Student: This site on 5-carboxymethyl-2-hydroxymuconate isomerase mixes polar side chains and exposed backbone with proline, leucine and tyrosine. How does a binder cover the greasy parts without stranding polar groups that give up their water?

The target sequence is: MPHIIVEYSSNIEPTCCAADLLQSVHQAALDSGIFEPSAVRTRAAPRSLYLVGQNTDPTAGFIHITARIRPGRTTETLESLLRALVDSTEGYLRTANYAAPLMLNVEIDELPALRLGSRLFN

The starting design, a 67-residue helical minibinder, is: GERERLRAYYERLERRYAGLGPPADRALALLERELAAHAGDPRVPPDLRNLFDSIEIQLEAIERANQ

Co-folded model of the target and the binder:
Amino acid sequence: MPHIIVEYSSNIEPTCCAADLLQSVHQAALDSGIFEPSAVRTRAAPRSLYLVGQNTDPTAGFIHITARIRPGRTTETLESLLRALVDSTEGYLRTANYAAPLMLNVEIDELPALRLGSRLFN
Amino acid sequence: GERERLRAYYERLERRYAGLGPPADRALALLERELAAHAGDPRVPPDLRNLFDSIEIQLEAIERANQ
Repeated sequence: MPHIIVEYSSNIEPTCCAADLLQSVHQAALDSGIFEPSAVRTRAAPRSLYLVGQNTDPTAGFIHITARIRPGRTTETLESLLRALVDSTEGYLRTANYAAPLMLNVEIDELPALRLGSRLFN
Repeated sequence: GERERLRAYYERLERRYAGLGPPADRALALLERELAAHAGDPRVPPDLRNLFDSIEIQLEAIERANQ
């Protein structure tokens, strides 16, 4: 059921391979042990239309990760997941030698109770 | 118009920075992709300016590192 959305300013793409960033984040979610592995869905959301802060540094960018998950997990579990997602993202950025200012945020967005459950088409 | 200005901006960057290696190639490809994605929108130029400015600075840095 979890949907992990990795939204970022496209200006990171010359340095940050989207596929590798997604793999790092996706693997951190799998390694957390709190989700059925086949249910984890991770996607990229590049943004070429953006502003950062006071818009005075053209090199500035952002990565914003939203983990949309079912409610009911403890605060400790959610904090551990947030830490894992941040650590995996920062680890990838260090491997890529990313050097420009980057606003990194990770959040949980609990799904509403009113929803249809997951359905497999075919 | 502004779309023509961004196209000319891309072409200038491509002429100067093509062939500097994979990061430069990805930078130029990103700009070309975004111009193509917004070809029909008359409001595109103001919205893409941050990206173009960022990419030009990155290309300048790549060129310096190659010297």

Tutor: We can follow that through swaps chosen by a script, comparing each step with the incumbent, the best design so far. All structures and outcomes here are computer predictions, not measurements.

Student: Take isoleucine in place of the binder's Asp47, on helix 3, which only grazes the target's Ser48 and Leu49.

Tutor: That is a predicted gain, and it becomes the incumbent. Ile47 rests against the target's Leu49 and Leu51, although the binder's Asp53 leaves target Pro58. Removing a charge from beside these leucines probably helps.

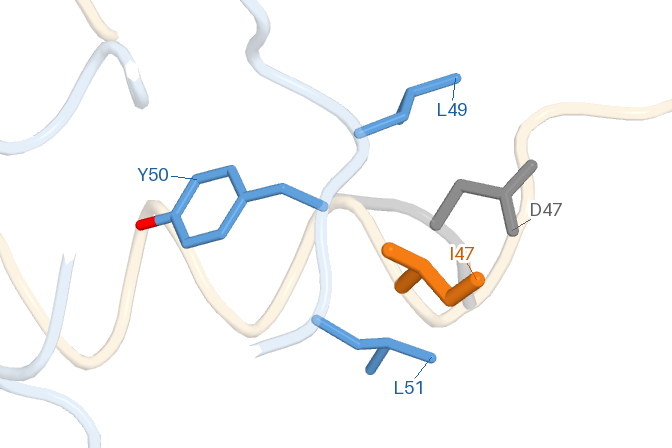
Isoleucine in place of Asp47 near target Leu49, Tyr50 and Leu51, with the old side chain gray, the new one orange and target residues blue. Dashes in these pictures mark polar contacts in a single prediction; some don't hold up in repeat predictions, and the text doesn't count them.

Student: What about methionine in place of the binder's Leu51 and threonine in place of Ser54? The leucine touches target Ser10, Asn11 and Ser48; the serine hydrogen-bonds to target Asn11 and the Pro58 backbone.

Tutor: The predicted loss is large, and no reliable binding arrangement emerges. Threonine keeps a hydroxyl but adds a methyl that might crowd it, though methionine could equally be responsible.

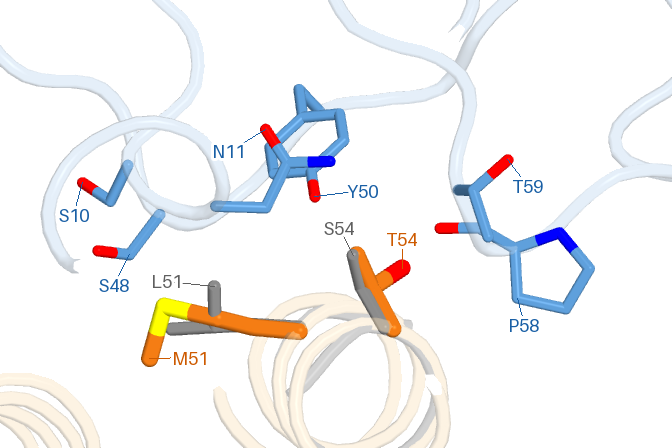
Methionine in place of Leu51 and threonine in place of Ser54, overlaid near target Ser10, Asn11 and Pro58.

Student: And phenylalanine in place of the binder's Ile47, which lies against target Leu49 and Leu51?

Tutor: It is a poorer predicted binder. The ring reaches the same leucines, but neighbouring contacts shuffle: the binder's Leu48 loses target Ser48, for instance, while its His38 gains target Leu49. The extra bulk may shift how the helices sit.

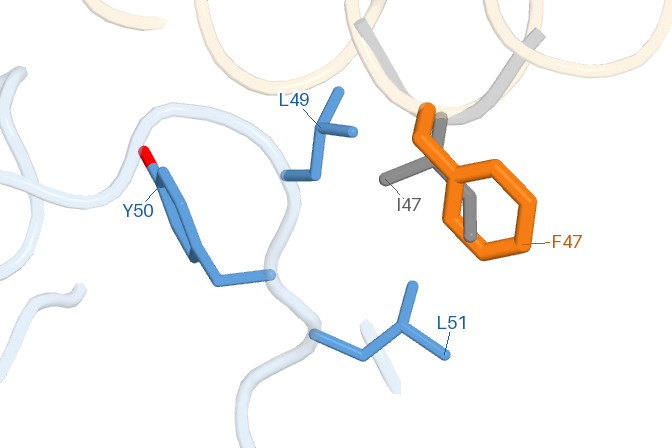
Phenylalanine in place of Ile47, beside target Leu49, Tyr50 and Leu51.

Student: The binder's Ala27, on helix 2, and Ile55, on helix 3, both touch target Pro14. Suppose we put valine in place of each?

Tutor: The predicted effect is strongly negative, leaving the binder's placement uncertain. One side chain grows and the other shrinks, so the fit around the proline may be spoiled from either side.

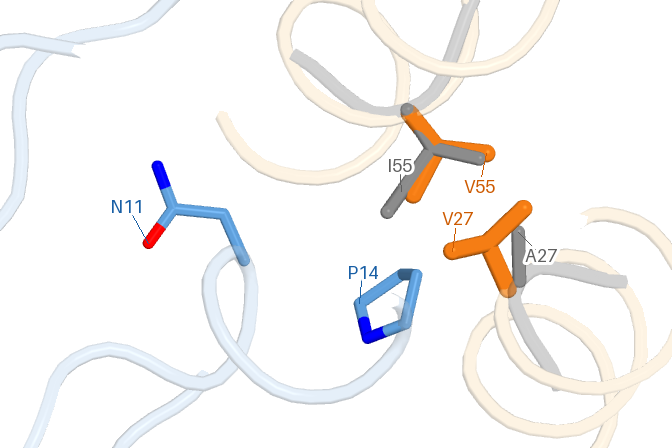
Valine in place of both Ala27 and Ile55, overlaid near target Asn11 and Pro14.

Student: How does tyrosine in place of the binder's Leu30 fare? That helix 2 leucine sits against target Ser10 and Glu13.

Tutor: It is predicted to be very damaging, with no dependable docking. A rigid ring tipped with a hydroxyl probably cannot fit the space that leucine fills.

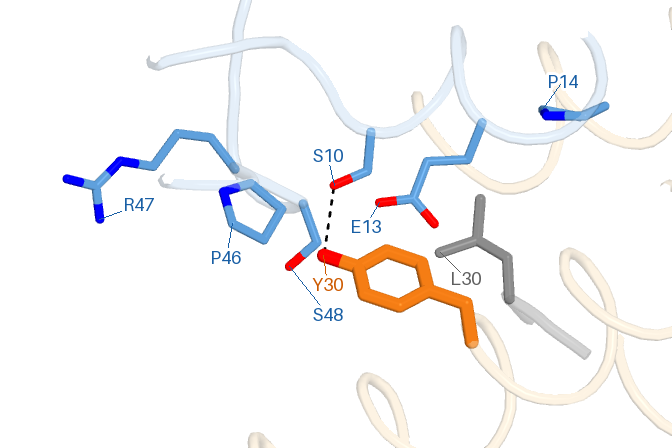
Tyrosine in place of Leu30, near target Ser10, Glu13 and Pro14.

Student: Consider methionine in place of the binder's Ser54 and isoleucine in place of Gln58. The serine bonds to target Asn11 and the Pro58 backbone, the glutamine to the Asn11 backbone.

Tutor: This is a far poorer predicted binder, without a trustworthy complex. Neither replacement can make those hydrogen bonds, which may leave the target's polar groups unpartnered. The swaps' separate shares are unknown.

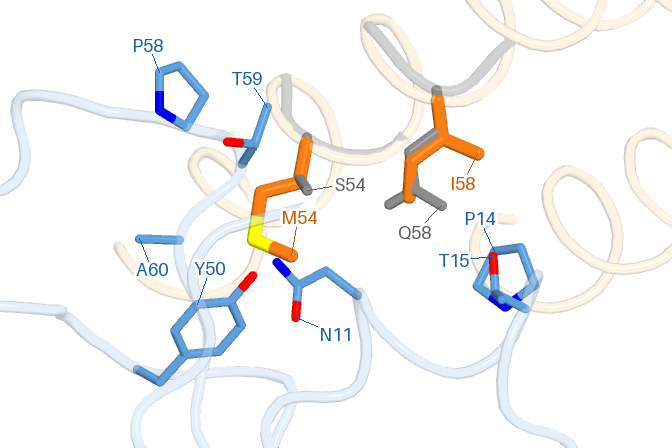
Methionine in place of Ser54 and isoleucine in place of Gln58, overlaid near target Asn11 and Pro58.

Student: What of phenylalanine in place of the binder's Ala27, against target Pro14?

Tutor: A large predicted loss follows, and the binder finds no clear seat. Aromatic rings often stack well on proline, but here there seems to be room only for something small.

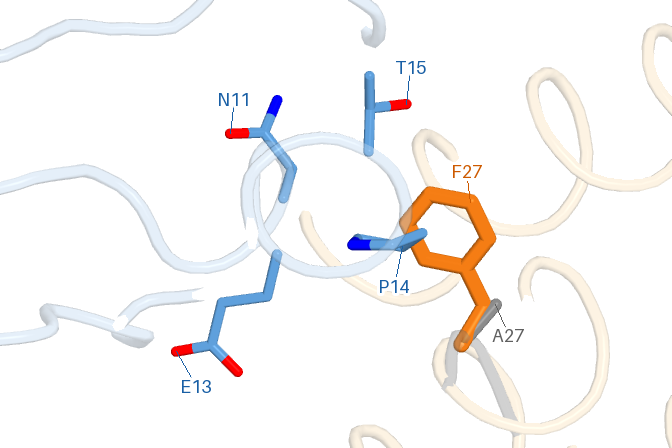
Phenylalanine in place of Ala27, overlaid near target Glu13, Pro14 and Thr15.

Student: Then leucine in place of the binder's Gln58, the partner of target Asn11's backbone?

Tutor: The predicted effect is heavily negative, and the docking becomes unreliable. Leucine is of similar size but lacks the amide, which suggests that the backbone hydrogen bond matters.

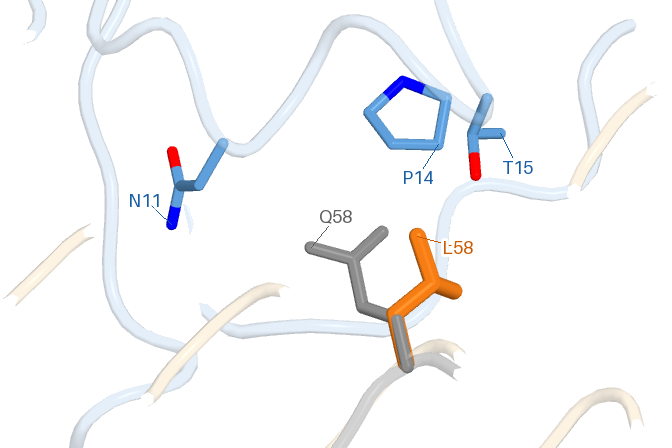
Leucine in place of Gln58, overlaid near target Asn11, Pro14 and Thr15.

Student: On helix 2, the binder's Glu34 touches and hydrogen-bonds to target Ser48. What happens with tyrosine in place of Glu34?

Tutor: The variant is a much poorer predicted binder, with no settled position. Tyrosine can hydrogen-bond too, but its bulk and reach probably cannot reproduce the carboxylate's geometry.

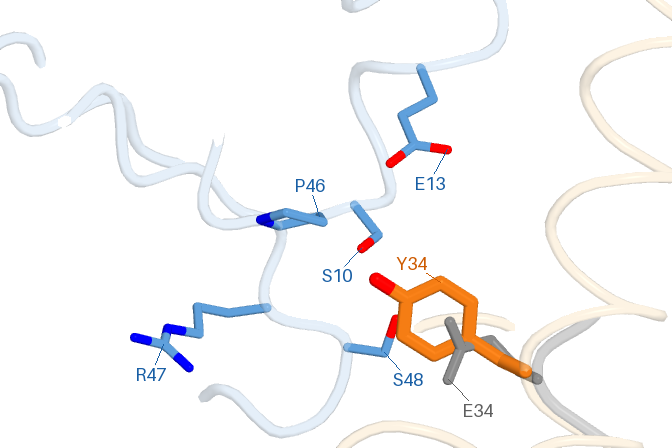
Tyrosine in place of Glu34, overlaid near target Arg47 and Ser48.

Student: Now phenylalanine in place of both the binder's Ala27 and Asn50. The alanine touches target Pro14; the asparagine bonds to target Asn55 and the Tyr50 backbone.

Tutor: The pair is predicted to be severely damaging and yields no credible arrangement. Phe27 alone already does that, so we learn little about position 50, although a ring there cannot keep those bonds.

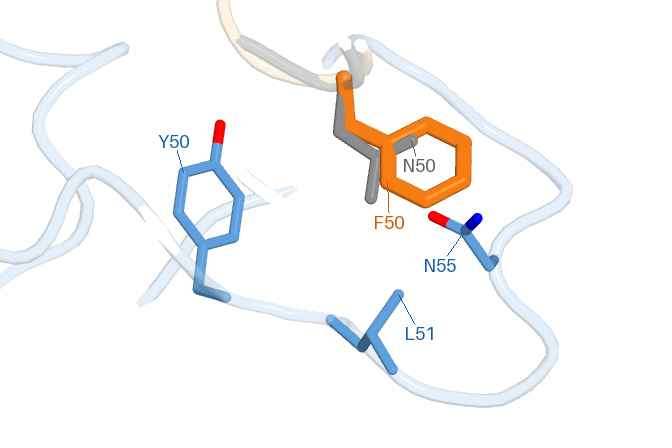
Phenylalanine in place of Asn50, overlaid near target Tyr50, Leu51 and Asn55.

Student: Along binder helix 3, take glycine in place of Pro45, isoleucine in place of Leu48, valine in place of Ile55 and lysine in place of Ile57. On the target, Pro45 touches Leu49, Leu48 touches Ser48 and Leu49, Ile55 touches Pro14, and Ile57 touches Pro58 and Thr59.

Tutor: Together they give a large predicted loss. Ile48 keeps its partners, but Gly45 and Val55 have no lasting contact, and Lys57 retains only target Thr59. The binder's Asn50 also loses its bond to the target backbone. Thinner packing is a plausible cause, though no swap is isolated.

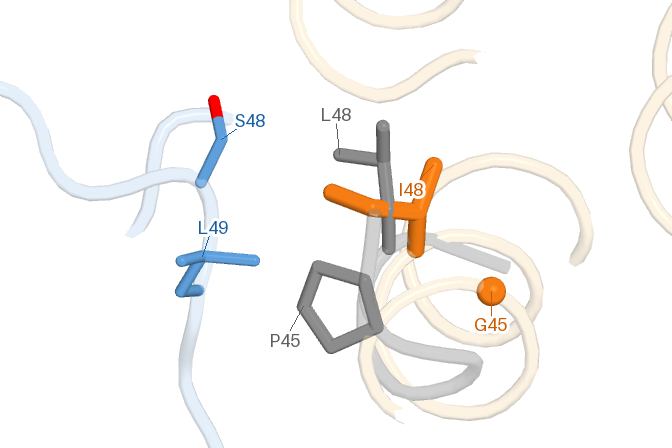
Isoleucine in place of Leu48 and glycine in place of Pro45, beside target Ser48 and Leu49.

Student: What about arginine in place of both the binder's Tyr9 and Pro23, valine in place of Ile57 and glutamine in place of Asn66? Tyr9 and Asn66 make no steady target contact, Pro23 brushes target Pro14, and Ile57 covers target Pro58 and Thr59.

Tutor: The predicted effect is positive, and all four swaps enter the incumbent. Arg23, on helix 2, lies against target Pro14 and hydrogen-bonds to Thr15. Val57 keeps isoleucine's partners, while Arg9 and Gln66 stay out of contact. Arginine's reach at 23 is an appealing explanation, but the credit belongs to the set.

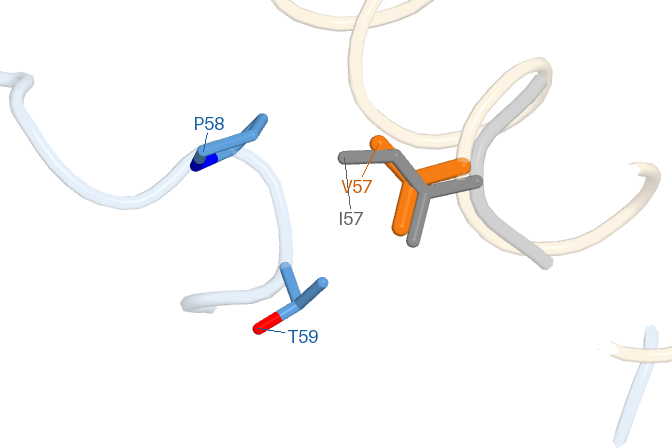
Valine in place of Ile57, beside target Pro58 and Thr59.

Student: Suppose the binder has alanine in place of both Leu30 and Ser54, tyrosine in place of Glu34 and phenylalanine in place of Leu51. On the target, Leu30 meets Ser10 and Glu13, Glu34 bonds to Ser48, Leu51 now meets Asn11 and Tyr50, and Ser54 bonds to Asn11 and Pro58.

Tutor: The predicted loss is large, with no convincing complex. Tyr34 did as much alone and could account for it; losing the binder's serine hydroxyl may add to the harm.

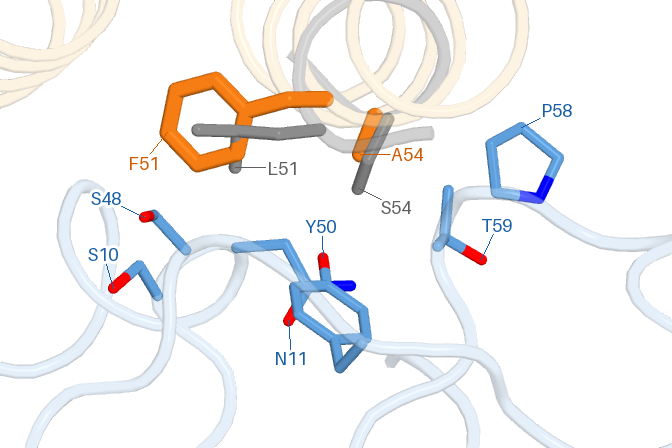
Phenylalanine in place of Leu51 and alanine in place of Ser54, near target Asn11, Tyr50 and Pro58.

Student: And alanine in place of the binder's Ile47, currently touching target Leu49 and Tyr50?

Tutor: It is predicted to be tolerated, with little change, so the incumbent keeps isoleucine. Ala47 touches only target Leu49. Given aspartate and phenylalanine earlier, being uncharged and modest in size seems to matter more here than covering extra surface.

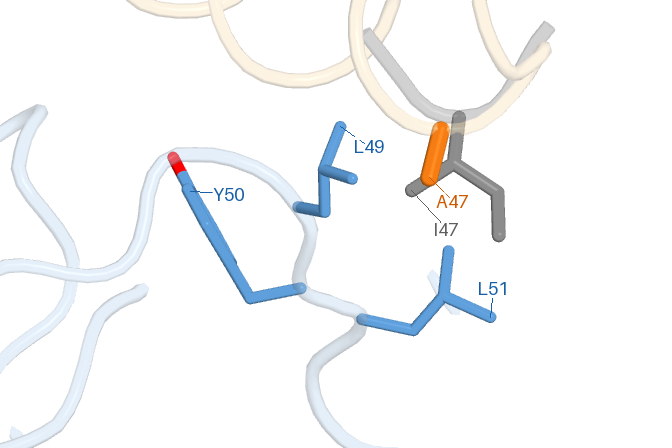
Alanine in place of Ile47, beside target Leu49, Tyr50 and Leu51.

Student: How about asparagine in place of the binder's Val57, which rests on target Pro58 and Thr59?

Tutor: That makes a poorer predicted binder. Asn57 only skims those residues, probably because a polar amide is a weaker match than branched hydrocarbon for the proline ring and threonine methyl.

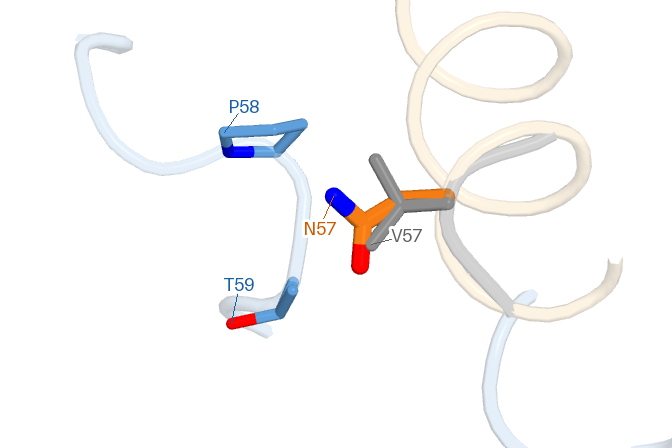
Asparagine in place of Val57, beside target Pro58 and Thr59.

Student: Take lysine in place of the binder's Arg23, alanine in place of Leu30, arginine in place of Ile55 and methionine in place of Gln58. On the target, Arg23 engages Pro14 and Thr15, Leu30 touches Ser10 and Glu13, Ile55 touches Pro14, and Gln58 bonds to the Asn11 backbone.

Tutor: The combination is predicted to be highly damaging, and its placement is unresolved. It removes the glutamine amide, trims the leucine and brings another charge to the proline. Any of these could contribute.

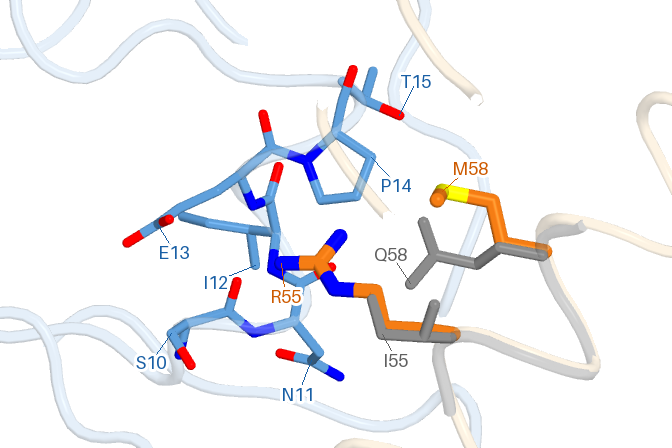
Methionine in place of Gln58 and arginine in place of Ile55, overlaid near target Asn11 and Pro14.

Student: At the start of binder helix 3, what about alanine in place of Val44 and methionine in place of Pro45? The valine has no steady target contact, and the proline touches target Leu49.

Tutor: This is predicted to be advantageous, and both swaps join the incumbent. The binder's Ala44 and His38 now meet target Leu49, Met45 makes no lasting contact, and Ile47 leaves target Tyr50. The helix end may settle differently around the leucine, but the contacts do not clearly explain the gain.

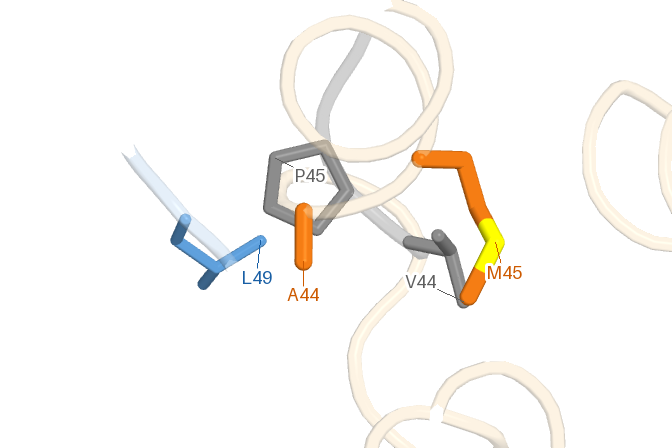
Alanine in place of Val44 and methionine in place of Pro45, near target Leu49.

Student: Consider glutamine in place of the binder's Leu30, asparagine in place of both Arg33 and Gln58, and isoleucine in place of Leu51. Leu30 touches target Ser10 and Glu13, Arg33 forms a salt bridge with that glutamate, and Leu51 and Gln58 both engage target Asn11.

Tutor: The predicted effect is strongly negative, with no reliable docking. Asparagine lacks arginine's charge and may be too short to stand in for glutamine, but the four swaps cannot be separated.

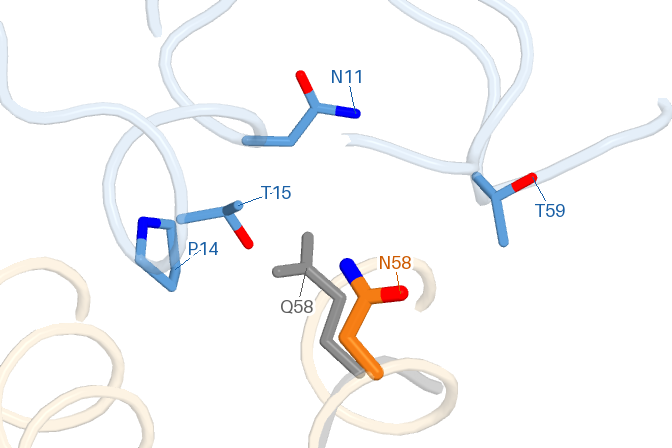
Asparagine in place of Gln58, overlaid near target Asn11, Pro14 and Thr15.

Student: And glutamine in place of the binder's Arg33 alone, the helix 2 partner of target Glu13?

Tutor: It brings a predicted loss. Gln33 holds no steady contact with the target, suggesting that a shorter, neutral side chain cannot replace the salt bridge.

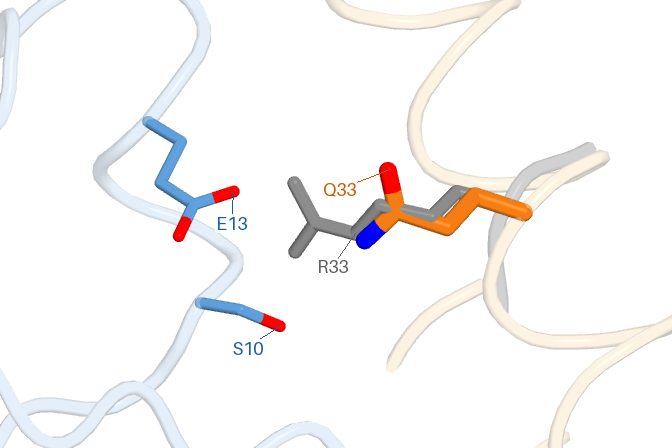
Glutamine in place of Arg33, near target Ser10 and Glu13.

Student: Which design comes out best overall?

Tutor: The incumbent carrying Arg9, Arg23, Ala44, Met45, Ile47, Val57 and Gln66. It is a far better predicted binder than the start, with a confidently modelled interface, although Arg23's bond to target Thr15 does not persist.

Its sequence is: GERERLRARYERLERRYAGLGPRADRALALLERELAAHAGDPRAMPILRNLFDSIEVQLEAIERAQQ

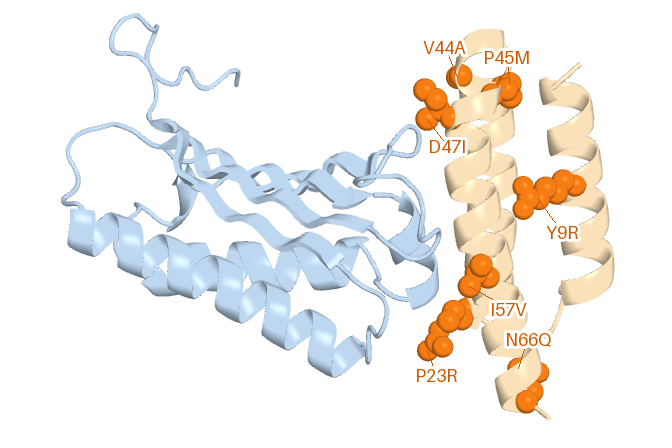
The final complex, with the target pale blue, the binder pale orange and side chains that differ from the start as orange spheres.

Student: So what does this target want from a binder?

Tutor: The predictions favor well-placed polar partners among compact nonpolar side chains. Binder Gln58 serves the target's Asn11 backbone, Glu34 its Ser48, and Arg33 its Glu13. Binder Ser54 and Asn50 also supply hydrogen bonds, though they change only alongside other swaps.

For packing, they favor a small residue at binder position 27 against target Pro14, with Ile55 and Arg23 alongside; leucine at 30 over target Ser10 and Glu13; and valine or isoleucine at 57 over target Pro58 and Thr59. By target Leu49, isoleucine or alanine suits position 47.

They disfavor aromatic rings at binder positions 27, 30, 34 and 47, aspartate at 47, a polar amide at 57, and giving up the charge at 33 or the hydrogen bond at 58.